Side-chain swaps in a minibinder against a DsrE family protein

Target, a DsrE family protein from Archaeoglobaceae: MISIIIHSGEWDRIYHAFSIASTYSALDKKVKVFLTYWAIETIVRGKFDCGSEEKNEKIRKGMEEGKIKTLDEMIKLGKEFGNLEIIICSGSMEVLGIKEEELPDWVDRVGGLAEQLMEAEKVIFV

Starting minibinder: SYQDLQDDIAVLLREFVRGMRAGDSATENRQLRKMADRIEQYQRENGVDSKALKRLVALLRTAVRKNSQELKILARAGLLHLLIYRVN

Predicted starting complex, target first:
């Protein structure tokens, strides 16, 4: 199993981490995305911030021009191959005051870091 | 349009995945051929000479010709990228 831990709140980093996860799923590799802290905040509160206005404009333009799909569309495609699971860190949710009903429908479950690391053969931290 | 290509490929890919889960090589190979044909049609109709799309088509056709599971796995990743990004 490959664990991808997403900590960054920068939208482009989150997007690319899910692109990696979806690609592993297509490559027949079991992958679990573990969302923590600022990644959860960005996703739940719909914050589009890539860390600079230059990056924001480039990415926004790319989406408007159809050069990249939405995050939701990419995740749904990655799940079609049957190897992608998405977990939210319970501790991070508690710290941020985020409840399960606020989560997107593509989140599979709430879980802990120890469970994630126990199963992982490889960990990618974003 | 490229979006029309993506929409058509997404439909064909779902049937490919269904065949894959059922262990149905005939369905897998049929869907891969259809996707390769559709990508070539897109290039002809739009005057597109994309090396990346040509390489993907070659991969799809080789995966069918050899009935190779390894090449089918690589083809899935290439098709995913076509659906997520605009491939040029």
């Amino acid at each position: 199993m490959i664990s991808i831990i997403i900590h960054s709140g920068e939208w482009d980093r989150i997007y690319h981490a899910f692109s990696i996860a979806s690609t592993y799923s297509a490559l027949d590799k079991k992958v679990k995305v573990f969302l923590t802290y600022w990644a959860i905040e960005t996703i739940v509160r719909g914050k589009f911030d890539c860390g600079s206005e230059e990056k924001n404009e480039k990415i926004r333009k790319g989406m408007e021009e159809g050069k990249i799909k939405t995050l939701d569309e990419m995740i749904k495609l990655g799940k079609e191959f049957g190897n992608l699971e998405i977990i939210i860190c319970s501790g991070s949710m508690e710290v941020l005051g985020i409840k399960e009903e606020e989560l997107p429908d593509w989140v599979d479950r709430v879980g802990g870091l120890a469970e994630q690391l126990m199963e992982a053969e490889k960990v990618i931290f974003v | 349009s490229y979006q029309d290509l993506q929409d058509d490929i997404a439909v064909l890919l779902r049937e490919f995945v269904r065949g894959m889960r059922a262990g149905d090589s005939a369905t897998e190979n049929r869907q891969l051929r259809k996707m390769a044909d559709r990508i070539e049609q897109y290039q002809r109709e739009n005057g597109v000479d994309s090396k990346a799309l040509k390489r993907l088509v070659a991969l799809l056709r080789t995966a069918v010709r050899k009935n190779s599971q390894e090449l089918k796995i690589l083809a899935r990743a290439g098709l995913l990228h076509l659906l997520i990004y605009r491939v040029n």

Every structure and binding outcome described here is a computational prediction rather than a measurement.

1. What does Q6E do in the binder's first helix? Result: It scores below the starting design. Gln6 hydrogen-bonds to target Lys69, and Glu6 turns this into a salt bridge. However, binder Gln3 loses its own bond to that lysine and binder Leu80 loses contact with target Ala26, which may outweigh the new charge pair.

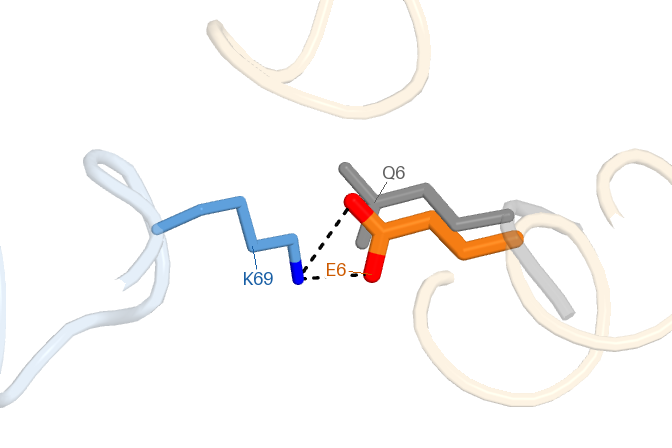
Q6E beside target Lys69, with the old side chain in gray, the new one in orange and the target in blue. In every panel, a dashed line is a polar contact in that particular model; the text follows the consensus of the predictions, so the two can differ.

2. How does R76Y fare in the binder's fourth helix? Result: The swap is predicted to be severely damaging. Arg76 forms a salt bridge with target Asp28, hydrogen-bonds to the backbone of target Ala26, and rests against that alanine and target Phe81. The tyrosine variant cannot be placed reliably on the target, plausibly because a neutral ring cannot reproduce arginine's charge and reach.

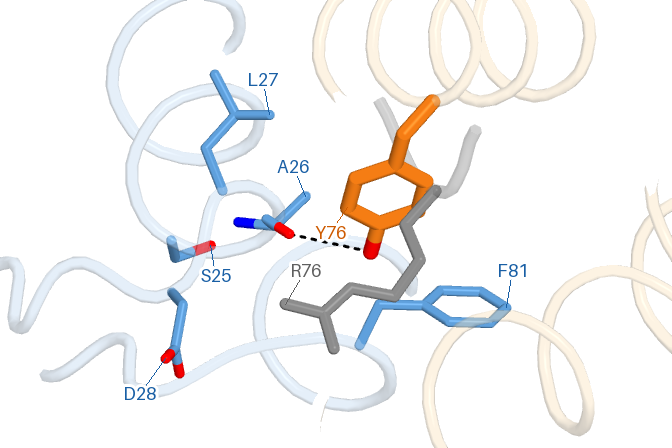
R76Y with target Ala26, Leu27, Asp28 and Phe81.

3. What follows from R86P, in the loop at the binder's end? Result: It underperforms in silico. Arg86 lies against target Lys67 and shares a backbone hydrogen bond with it, whereas proline, which has no amide hydrogen to donate, only grazes that lysine. Nearby, binder Ile84 and Gln3 lose their hydrogen bonds to target Lys69, and binder Tyr85 leaves target Ile68.

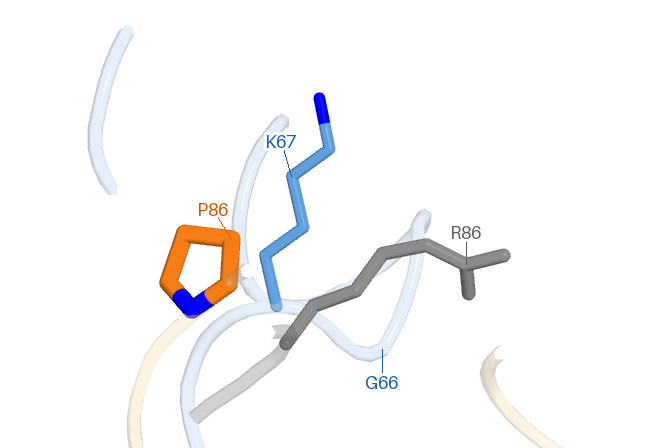
R86P with target Gly66 and Lys67.

4. What is the effect of Q69R in the fourth helix? Result: This swap is predicted to be advantageous and is carried forward. Binder Gln69 has no consistent partner on the target, while Arg69 makes a salt bridge with target Asp28. The longer, positive side chain probably helps by reaching an acid that binder Arg76 also engages.

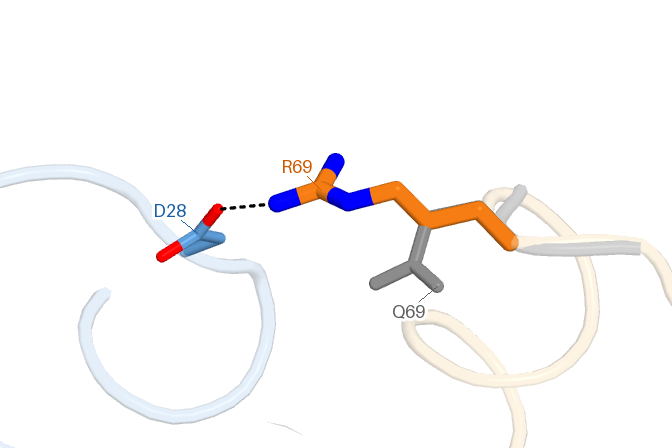
Q69R with target Asp28.

5. Does A77V, on the same helix, change anything? Result: It is predicted to be tolerated, about level with the best design so far, and is not kept. Binder Ala77 touches target Leu27, and valine adds target Ala26. Binder Arg76 and Leu80 stop nestling against that alanine, so the extra bulk seems mainly to redistribute contact.

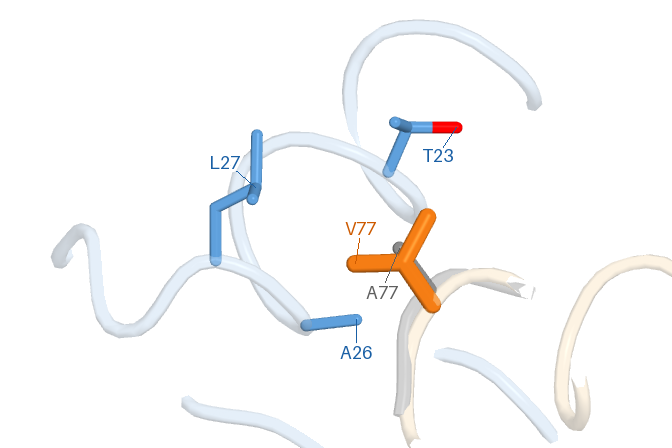
A77V with target Thr23, Ala26 and Leu27.

6. What happens with L80T, a turn further along? Result: The variant scores below the best design so far. Binder Leu80 sits among target Ser22, Ala26, Leu77 and Phe81, but threonine reaches only Ala26, and binder His81 loses its hydrogen bond to target Thr23. A short, polar side chain probably underfills this largely nonpolar site.

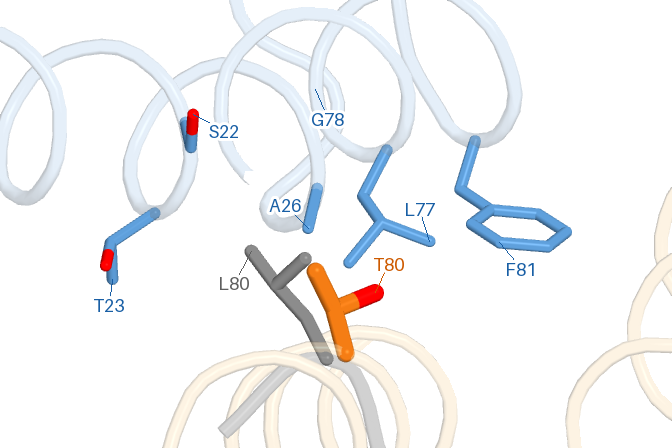
L80T with target Ser22, Ala26, Leu77 and Phe81.

7. How about L80F at the same position? Result: It is predicted to be damaging. The ring keeps target Ser22 and Leu77 and adds Gly78, but gives up Ala26 and Phe81. Binder Arg21 also loses its bond to the backbone of target Glu80, suggesting that the larger, rigid group shifts how the binder sits.

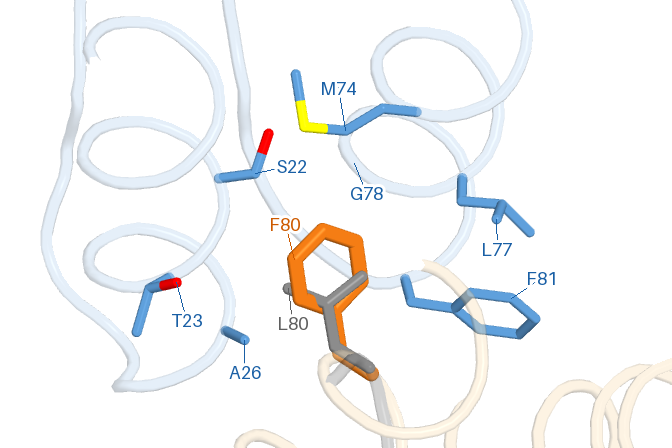
L80F with target Ser22, Leu77, Gly78 and Phe81.

8. What comes of L74E in the fourth helix? Result: It outperforms the best design so far in silico and is retained alongside Q69R. Leucine and glutamate both merely brush target Leu27, so direct contacts do not explain the gain. Elsewhere, target Phe81 exchanges binder Arg76 and Leu80 for Arg14 and Leu83, binder Tyr85 gains target Tyr15, and binder His81 loses its bond to target Thr23.

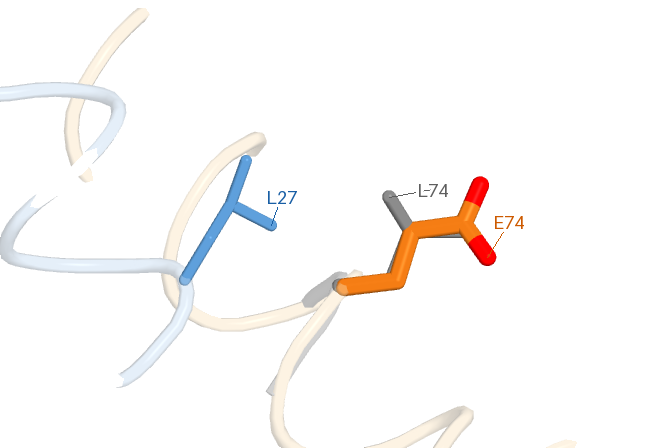
L74E with target Leu27.

9. How does the end loop respond to Y85F? Result: The predicted outcome is essentially unchanged, and tyrosine stays. Binder Tyr85 lies against target Tyr15 and Ile68 and hydrogen-bonds to target Ser19. Phenylalanine keeps the ring contacts without that bond, which implies that the hydroxyl contributes little.

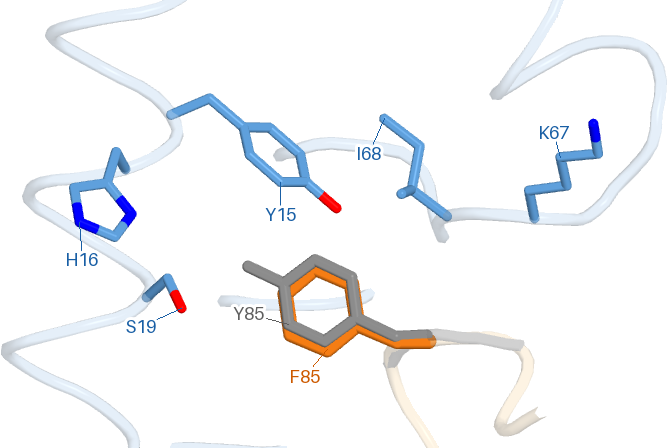
Y85F with target Tyr15, Ser19 and Ile68.

10. What does L13F do in the first helix? Result: This step scores below the best design so far. Both side chains contact target Phe81, but with Phe13 present, binder Leu83 no longer does. The added ring may crowd a shared surface without finding a new partner.

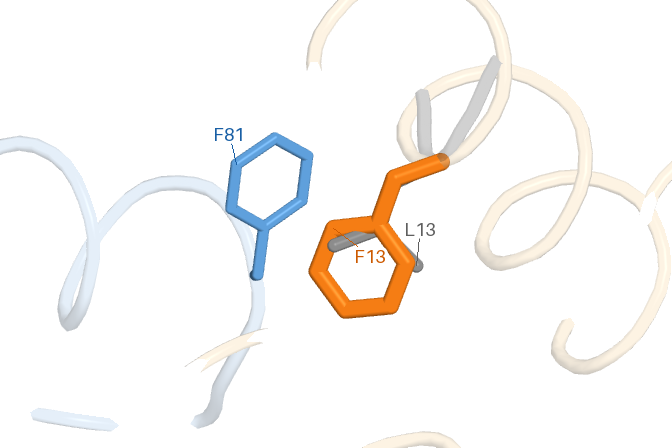
L13F with target Phe81.

11. Where does L80Q leave the design? Result: It underperforms in silico. In the best design so far, binder Leu80 touches target Ser22 and Leu77. Glutamine stays against Ser22, hydrogen-bonds to its backbone, and trades Leu77 for target Phe81. The new bond apparently does not repay the cost of placing a polar amide in nonpolar surroundings.

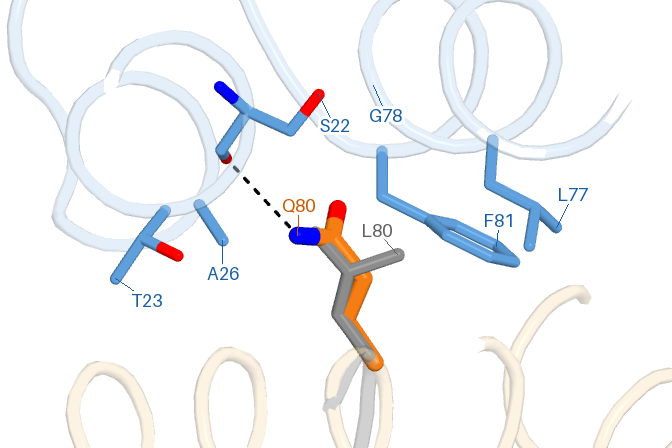
L80Q with target Ser22, Leu77 and Phe81.

12. What is the effect of R86G in the end loop? Result: The variant scores far below the best design so far. Glycine preserves the backbone bond to target Lys67 but lacks arginine's side-chain contact with it, and binder Tyr85 loses target Tyr15. Since proline also gives up close contact with Lys67, that contact probably matters, and glycine's flexibility may add a further cost.

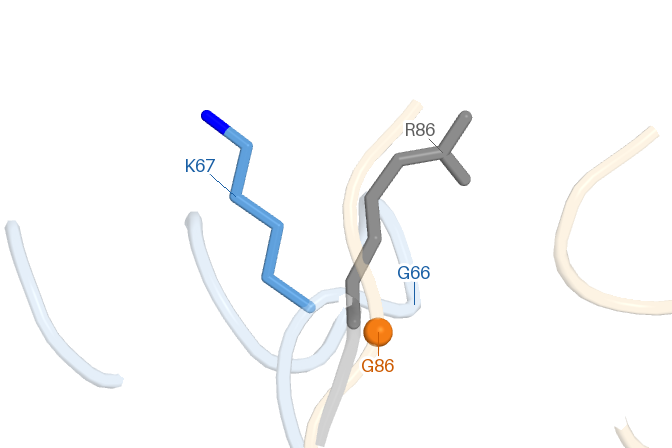
R86G with target Gly66 and Lys67.

13. How does I84M fare at the end of the fourth helix? Result: The swap is predicted to be damaging. Either residue touches target Met74, but isoleucine's backbone bond to target Lys69 gives way to one with target Tyr15, and binder Tyr85 settles against target Ser19. Unbranched methionine may let the main chain slip out of its pairing with the target loop.

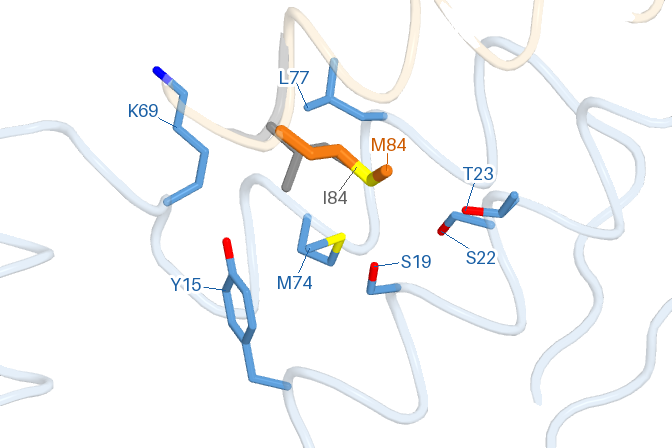
I84M with target Tyr15, Lys69 and Met74.

14. What happens with Y85R, next along the chain? Result: It scores below the best design so far. Arginine keeps target Ile68 but loses target Tyr15 and Ser19, although binder His81 regains its bond to target Thr23. Because phenylalanine manages without the Ser19 bond, the missing aromatic contact with Tyr15 is the likelier cause.

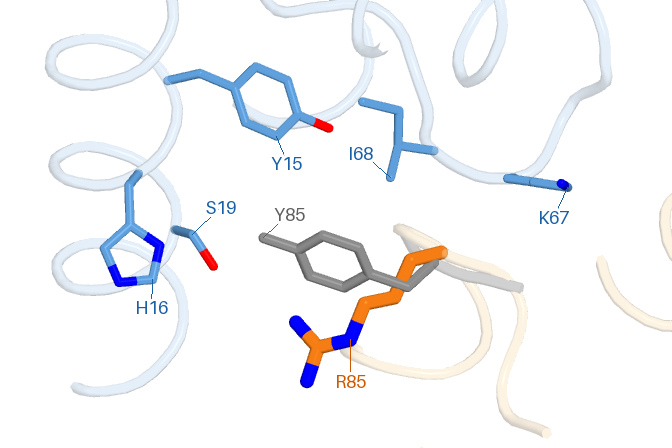
Y85R with target Tyr15, Ser19 and Ile68.

15. Does I84V make a difference? Result: It is predicted to be tolerated, with no clear gain, so isoleucine remains. Valine preserves both the contact with target Met74 and the backbone bond to target Lys69. Like isoleucine and unlike methionine, it branches next to the backbone, which may be what this position needs.

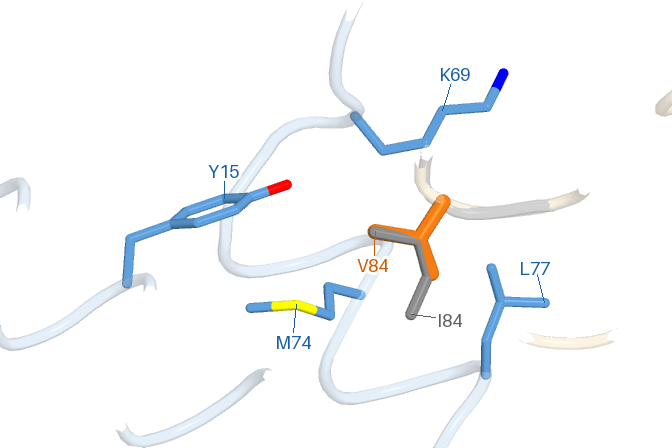
I84V with target Lys69 and Met74.

16. What follows from A10H in the first helix? Result: It outperforms the best design so far in silico and is carried forward. Binder Ala10 scarcely reaches target Phe81, whereas histidine lies against target Leu77 and Phe81 and hydrogen-bonds to target Glu80. A ring with polar nitrogens seems well suited to a spot where nonpolar surface meets an acid.

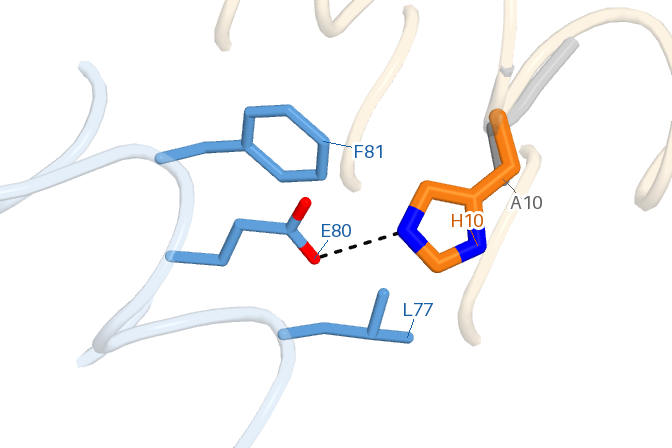
A10H with target Leu77, Glu80 and Phe81.

17. What does L83S do in the fourth helix? Result: This step is predicted to be strongly damaging. Serine, like leucine, touches target Leu77, but binder Arg14 loses contact with target Phe81. These modest changes do not fully explain the drop; a small hydroxyl side chain may cover the nonpolar patch poorly.

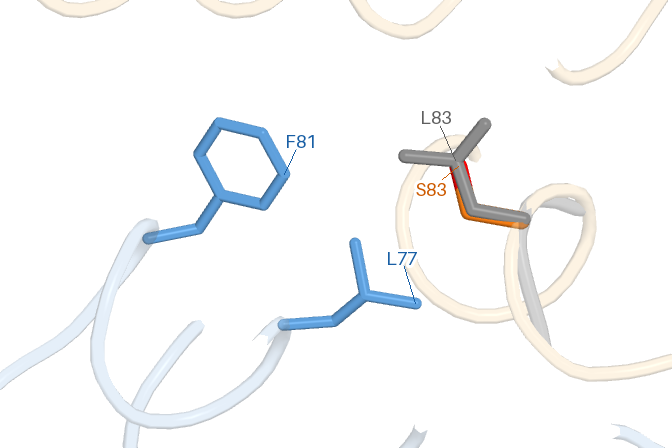
L83S with target Leu77 and Phe81.

The best design overall combines A10H, Q69R and L74E, and scores far above the start with a confidently predicted interface: SYQDLQDDIHVLLREFVRGMRAGDSATENRQLRKMADRIEQYQRENGVDSKALKRLVALLRTAVRKNSRELKIEARAGLLHLLIYRVN

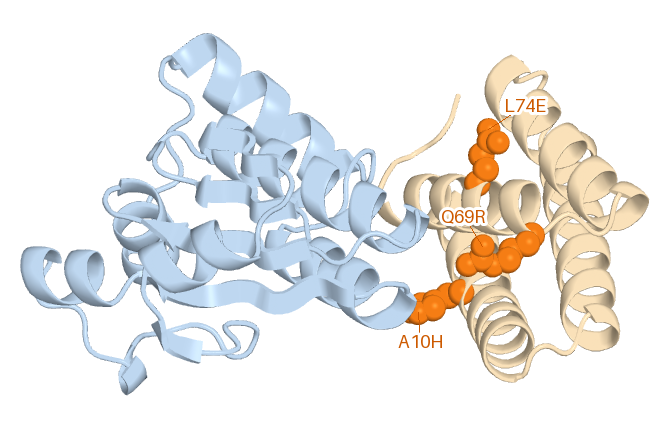
The final complex, with the target in pale blue, the binder in pale orange and the side chains that differ from the start as orange spheres.

What does this target want from a binder? The predictions favor nonpolar cover over target Leu77 and Phe81, supplied by binder Leu13, Val17, Leu80 and Leu83, with binder His10 and Arg14 also engaging target Glu80. They favor arginines at binder positions 69 and 76 facing target Asp28, and alanine or valine at binder position 77 beside target Leu27. Glutamate is preferred to leucine at binder position 74, for reasons the contacts leave unclear.

Near the binder's end, the predictions favor backbone pairing with target Lys67 and Lys69, supported by isoleucine or valine at binder position 84, an aromatic ring at 85 and arginine at 86. They weigh most heavily against tyrosine at binder position 76, serine at 83 and glycine at 86. They also disfavor glutamate at 6, phenylalanine at 13, polar or aromatic replacements at 80, methionine at 84, arginine at 85 and proline at 86.